# Side-chain substitutions at a nanobody interface

The target is a leucine rich repeat protein, or possibly one domain of it.

Target sequence: MIPTDLYRYSPEQRQALADDPTTSPALLRQLAGDSLTWIKVSVASNPSTPEDVLCDLAHTGDTLLRLMIAENPSTPSDLLDELSLTDDPDILFALLTHPHTSDSLARSLGKRLHHIEQARG

Starting nanobody, numbered sequentially along the chain: QVQLVESGGGLVQAGGSLRLSCAASGRTDSIKAVGWFRQAPGKEREFVAAIIGIVDLPYYADSVKGRFTISRDNAKNTVYLQMNSLKPEDTAVYYCAALTQPGRGRLASRYDYWGQGTQVTVSS

Structure prediction before any mutation:
């Protein structure tokens, strides 16, 4: 598959491609480099986004991108382990409901989330 | 393919208690969390409480913390919401919902299946 010239697409069209779960992995890889943050958010949320692209987006350190990746059912367990290094209750809840979260990680996260929520009371 | 049926709503005086039930049937093994939401007339649906299935962990909105208790009976596939020290501002239709994909427990749009709702009315 050859790269698509994304300059020919409007921001609205690129957003629609990034949201579409049938968009090819190759095109999602290109969209992950988009200058518009909301397109990157859509790529992070897309179940078809390649694993290495999810890792790259997570490593930018952007909190919203990390949350979207934690909510992505395709995110691999190794990346979930990395995302778990946070006190953000939204991320922790997403991890606790994620199909790739291991039993040992879930037990650890449950204790941490419970403690965090008690402190907020 | 999850069905949820709420029960236990009604009319109660301020300071009173009610216990809501949410019975789940169908593909209940797909449920990752069960949440309670409520909607007063003219307001958006708001999060009340959730219980995360894998660790049996309760999670509460600030407005109900200390007054409401969420619990689960695994044998009956039923989640309960014990509501104590009820106030008139707790008056709403209460919905239970099931989350079957990863998500934020307090965000209603993440829940895939919803019950029909049960009315709770707290008189002053």
């Amino acid at each position: 598959m050859i790269p698509t010239d994304l300059y020919r697409y409007s921001p609205e069209q690129r957003q629609a491609l990034a949201d579409d779960p049938t968009t090819s992995p190759a095109l999602l890889r290109q969209l992950a480099g988009d200058s518009l943050t909301w397109i990157k958010v859509s790529v992070a949320s897309n179940p078809s986004t390649p694993e290495d692209v999810l890792c790259d987006l997570a490593h930018t350190g952007d909190t919203l991108l990390r949350l979207m990746i934690a909510e992505n059912p395709s995110t691999p367990s190794d990346l979930l382990d990395e995302l778990s290094l946070t006190d953000d209750p939204d991320i922790l809840f997403a991890l606790l409901t994620h199909p790739h979260t291991s039993d040992s990680l879930a037990r650890s996260l449950g204790k941490r989330l419970h403690h965090i929520e008690q402190a907020r009371g | 393919q999850v069905q949820l049926v709420e029960s236990g709503g009604g009319l109660v005086q301020a300071g009173g208690s009610l216990r809501l039930s949410c019975a789940a049937s169908g593909r209940t093994d797909s449920i990752k969390a069960v949440g309670w939401f409520r909607q007063a007339p003219g307001k958006e649906r708001e999060f009340v409480a959730a219980i995360i299935g894998i660790v049996d962990l309760p999670y509460y909105a600030d407005s109900v913390k200390g007054r409401f208790t969420i619990s689960r009976d695994n044998a009956k596939n039923t989640v309960y919401l014990q509501m104590n020290s009820l106030k008139p501002e707790d008056t709403a239709v209460y919905y239970c919902a099931a989350l079957t994909q990863p998500g934020r427990g307090r965000l209603a749009s993440r829940y895939d299946y919803w019950g029909q709702g049960t009315q709770v009315t707290v008189s002053s």

Every structure and binding outcome described here is a computational prediction, not a measurement.

## Contacts around target E71 and F93

The first variant carries R104N in CDR3. The arginine packs against target L67 and D90, and holds target E71 through a salt bridge and a backbone hydrogen bond. This binder is predicted to underperform the starting design, which remains the current lead. The asparagine reaches only D90, hydrogen bonding to it, and several contacts elsewhere disappear. A short, neutral side chain probably cannot serve this acidic patch as arginine does.

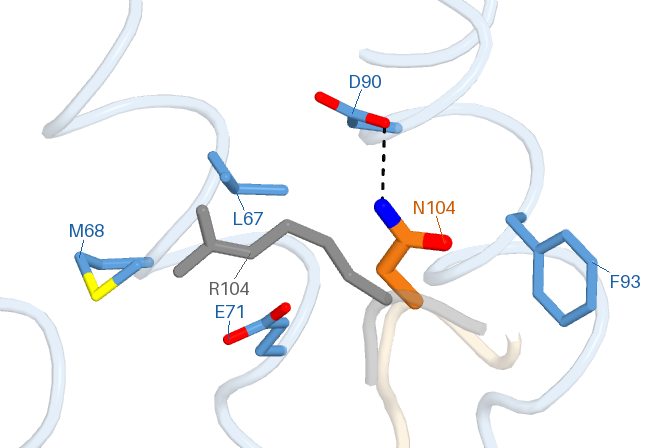
R104N near target L67, E71 and D90, with the old side chain gray, the new one orange and target residues blue. Only one of the repeated predictions is pictured each time, with dashes for its possible hydrogen bonds; the text counts only contacts that most of the models share.

In CDR2, I52L replaces an isoleucine resting on target F93 and L96. Swap it in and the nanobody ends up a weaker predicted binder. Leucine keeps both contacts, but the backbone hydrogen bond from binder G103 to target A94 is lost. Branching may matter here, though the contacts offer no firm explanation.

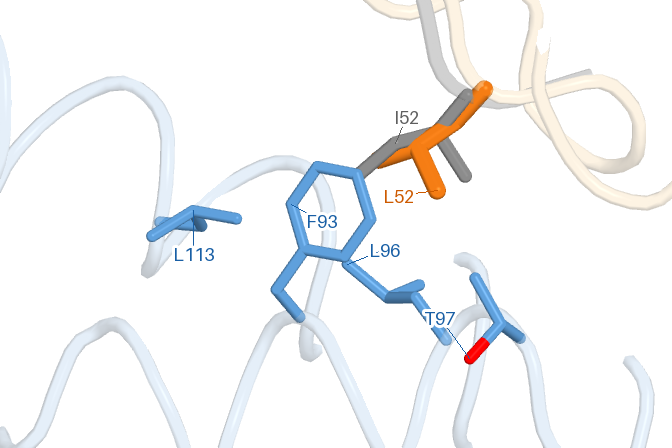
I52L near target F93 and L96.

G103D+R110L alters two CDR3 residues: a glycine whose backbone hydrogen bonds to target A94 and T97, and an arginine that grazes target E71. The predicted consequence for complex formation is a large loss. No reliable binding arrangement emerges, and the two substitutions cannot be judged separately.

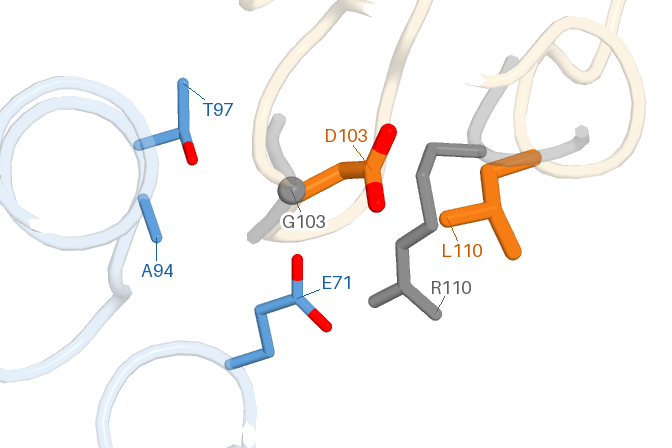
G103D+R110L near target E71, A94 and T97.

## CDR2 and the helical surface

Y59L replaces a tyrosine lying against target F93 and E117. With it, the modelled association seems to improve, and this variant becomes the current lead. Leucine retains both partners, while binder P102 gains contact with target T97 and binder A50 and L57 each lose a contact. The smaller side chain may let the interface settle differently.

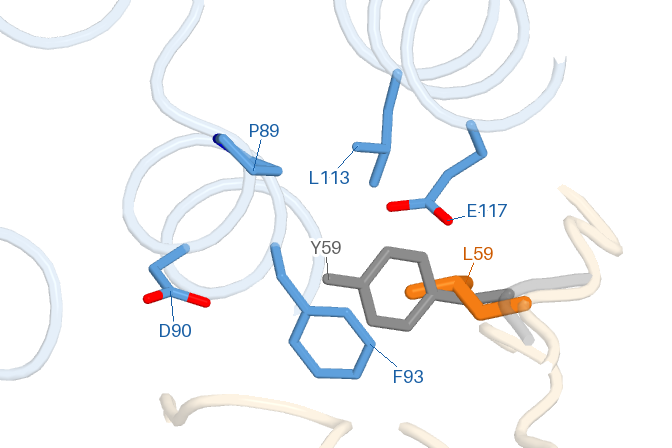
Y59L near target F93, L113 and E117.

G53L adds a side chain at a CDR2 position with no persistent target contact. The resulting binder is predicted to outbind the current lead and takes its place. Leucine makes no persistent contact either, so any benefit is presumably indirect, perhaps through the shape of the loop.

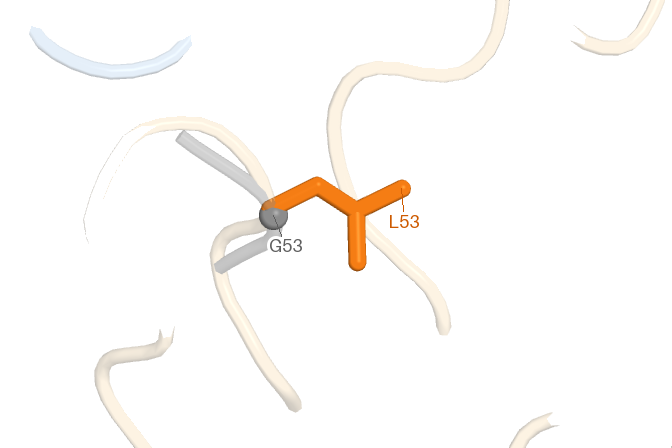
G53L, with no target residue near enough to draw.

## CDR3 and the region around target T97

Y111L removes a CDR3 aromatic ring that only brushes target F93. Swap it in and predicted binding ends up far weaker, with no dependable placement on the target. So marginal a contact hardly explains this; the tyrosine may instead support the fold of CDR3.

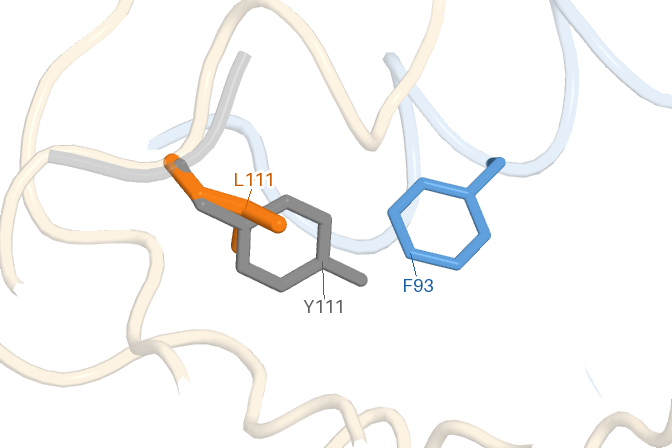
Y111L near target F93, with the variant laid onto the earlier design's pose.

P102S+G105T changes a proline nestled among target E71, P73, T97, H98 and P99, and a glycine skimming target F93. The computed effect on complex formation is a large loss, and no convincing complex forms. Either substitution could disturb the loop.

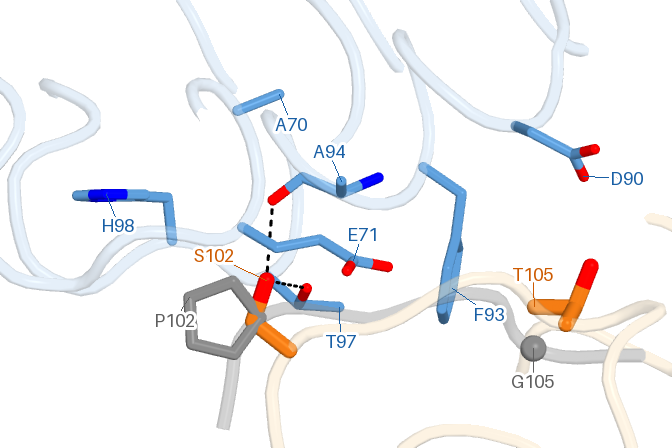
P102S+G105T near target E71, F93, T97 and H98.

P102L replaces that same well-surrounded proline on its own. The predicted association seems to deteriorate sharply, again without a reliable pose. Since a hydrophobic replacement does not suffice, the site probably depends on proline's compact ring and constrained backbone.

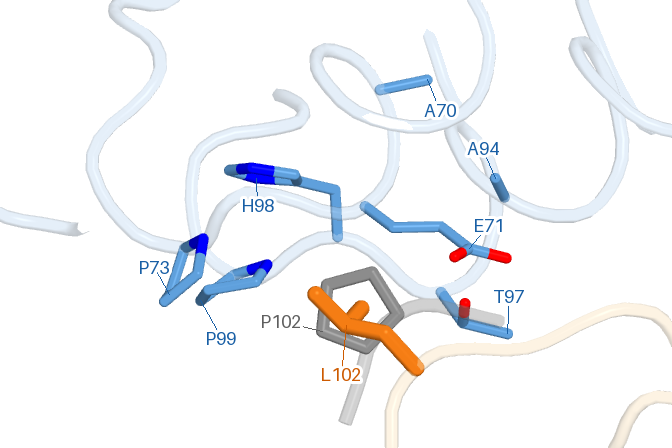
P102L near target E71, P73, T97, H98 and P99.

R110D reverses the charge of an arginine that, in the current lead, forms a salt bridge with target E71. This binder is predicted to roughly match the lead and is not carried forward. The aspartate sits near the like-charged E71 at little apparent cost, suggesting that this salt bridge is dispensable.

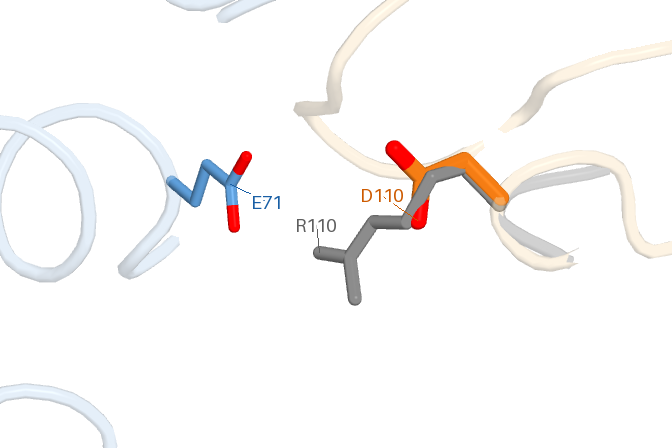
R110D near target E71.

G103T tests, by itself, the glycine whose backbone bonds to target A94 and T97. Swap in threonine and the nanobody ends up a much weaker predicted binder. Both hydrogen bonds vanish, and the new residue merely grazes target E71. A side chain here probably prevents the backbone from approaching the helix, which would also fit the result for G103D+R110L.

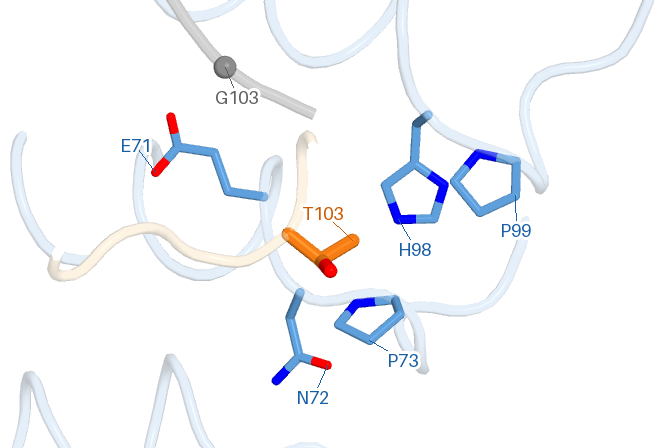
G103T near target E71, P73, H98 and P99, with the old binder laid onto the new pose.

## Contacts along target F93, T97 and E117

L59Y+R110I restores tyrosine where leucine contacts target F93 and E117, and replaces the arginine paired with target E71. The predicted consequence for complex formation is a large loss. Tyrosine keeps both contacts, isoleucine makes no lasting ones, and binder P102 loses target T97. The direction agrees with the earlier preference for L59, but R110I may contribute too.

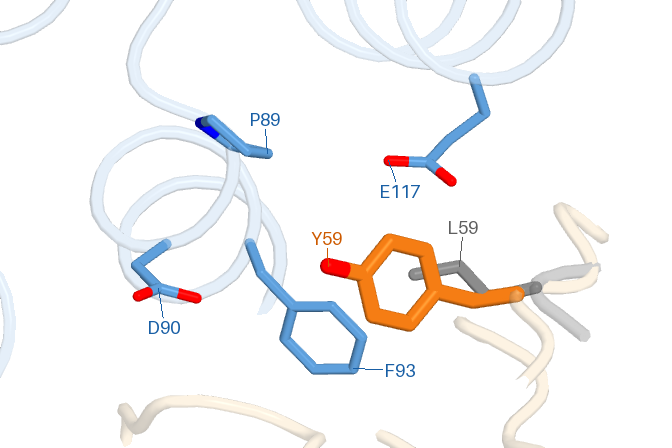
L59Y near target F93 and E117.

L99G strips away a CDR3 side chain that packs against target T97. With it, the modelled association seems to deteriorate severely, leaving no trustworthy pose. Glycine removes hydrophobic surface and adds flexibility, either of which could unsettle the loop.

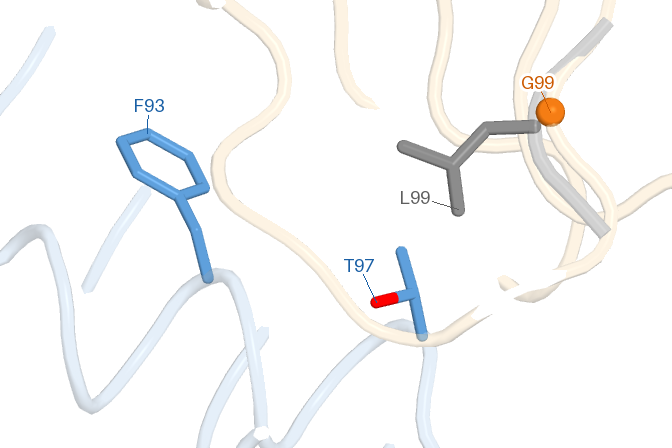
L99G near target F93 and T97.

R106S replaces a CDR3 arginine that began paired with target D90 and now forms a salt bridge with target E117, close to target R120. This binder is predicted to fall far short of the current lead, and no reliable complex is found. Serine lacks both reach and charge, so the salt bridge likely outweighs any repulsion from R120.

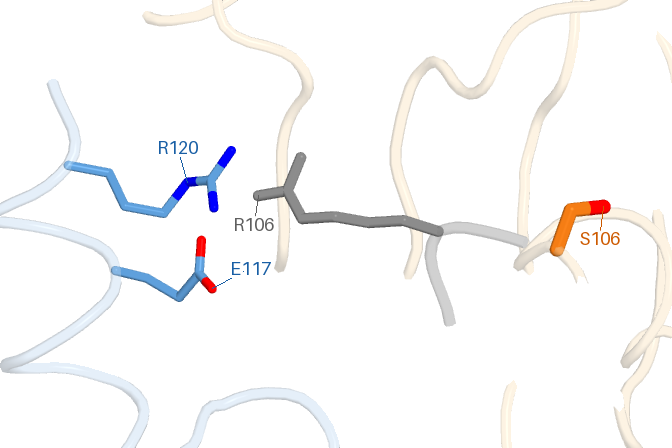
R106S near target E117 and R120, with the variant laid onto the earlier design's pose.

G105S adds a small polar side chain to the glycine skimming target F93. Swap it in and the nanobody is expected to bind much like the current lead, which is retained. Serine and binder L99 both pack against F93, and binder L59 reaches target L113, but binder G103 loses its hydrogen bond to target A94. These changes may offset one another.

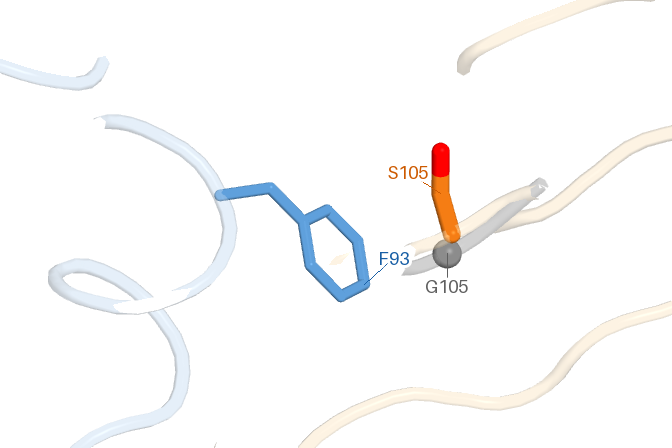
G105S near target F93.

## CDR2 and the region around target A106

I54R+R110G replaces a CDR2 isoleucine packed against target L96 and A106, along with the arginine paired with target E71. The predicted consequence for complex formation is a gain, making this variant the current lead. R54 keeps the A106 contact, hydrogen bonds to the backbone of target T101 and S102, and forms a salt bridge with target D103. Binder G110 has no lasting contact, while binder L99 gains target F93. Arginine's reach into this polar patch is a plausible cause, although neither substitution is tested alone.

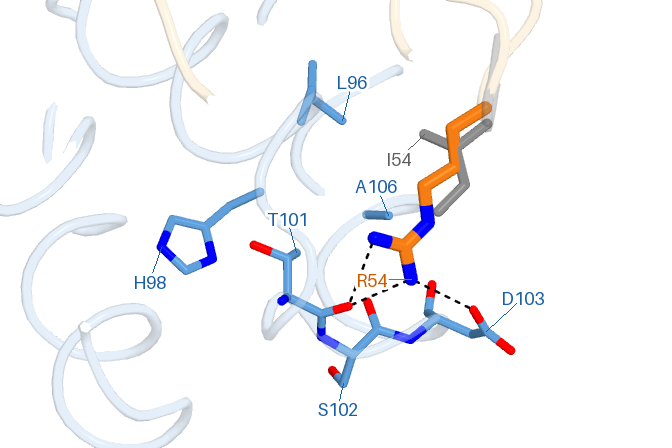
I54R near target T101, S102, D103 and A106.

A33L+R54I enlarges a CDR1 alanine touching target F93 and removes the arginine bonded to target T101, S102 and D103. With this pair, the predicted association seems to deteriorate drastically, and no credible pose remains. Earlier leads accommodate isoleucine at 54, so crowding by L33 is a reasonable suspicion, but the effects are not separated.

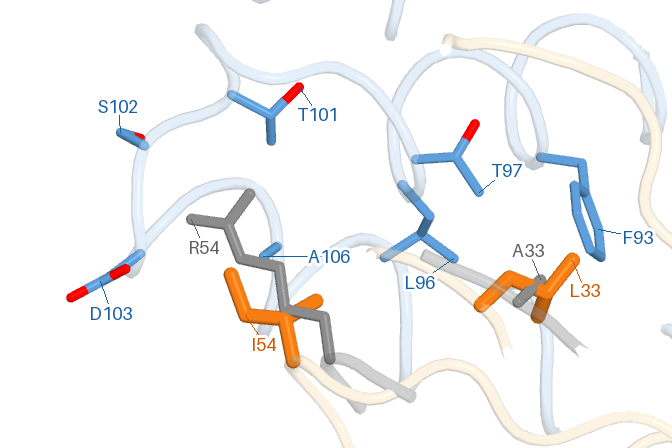
A33L+R54I near target F93, T101, S102 and D103.

## What the target favors

The best design carries G53L+I54R+Y59L+R110G. It is predicted to bind far better than the starting nanobody, with a confidently modelled interface.

Final sequence: QVQLVESGGGLVQAGGSLRLSCAASGRTDSIKAVGWFRQAPGKEREFVAAIILRVDLPLYADSVKGRFTISRDNAKNTVYLQMNSLKPEDTAVYYCAALTQPGRGRLASGYDYWGQGTQVTVSS

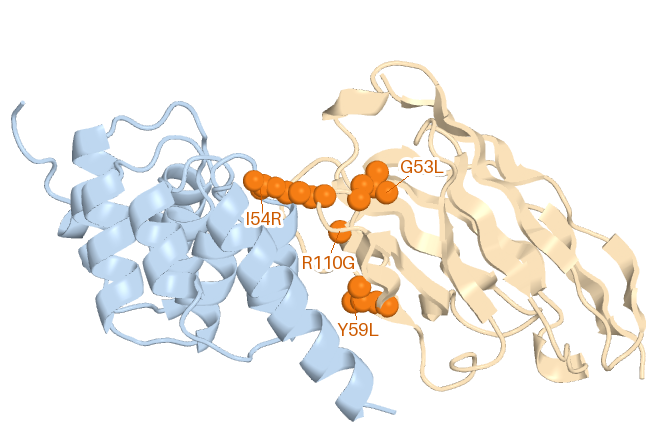
The whole final complex, with the target pale blue, the binder pale orange and side chains that differ from the start as orange spheres.

The predictions favor a hydrophobic center over target F93, L96 and T97, supplied by binder A33, I52, V55, L59 and L99. Shape appears to matter, with isoleucine preferred to leucine at 52 and leucine to tyrosine at 59. In CDR3, they favor proline at 102 and glycine at 103, which bring the loop against target A94 and T97.

Around this center, the modelled interface pairs long, positive side chains with the target's acidic residues: binder R104 with E71, R106 with E117 and, on less direct evidence, R54 with D103. Binder L53 and Y111 are also favored despite little or no target contact, whereas position 110 need not be positive and 105 tolerates serine.

The predictions argue against replacing binder P102, adding a side chain at 103, removing the one at 99, or trading R104 or R106 for short neutral residues. More tentatively, they discourage extra bulk at binder position 33.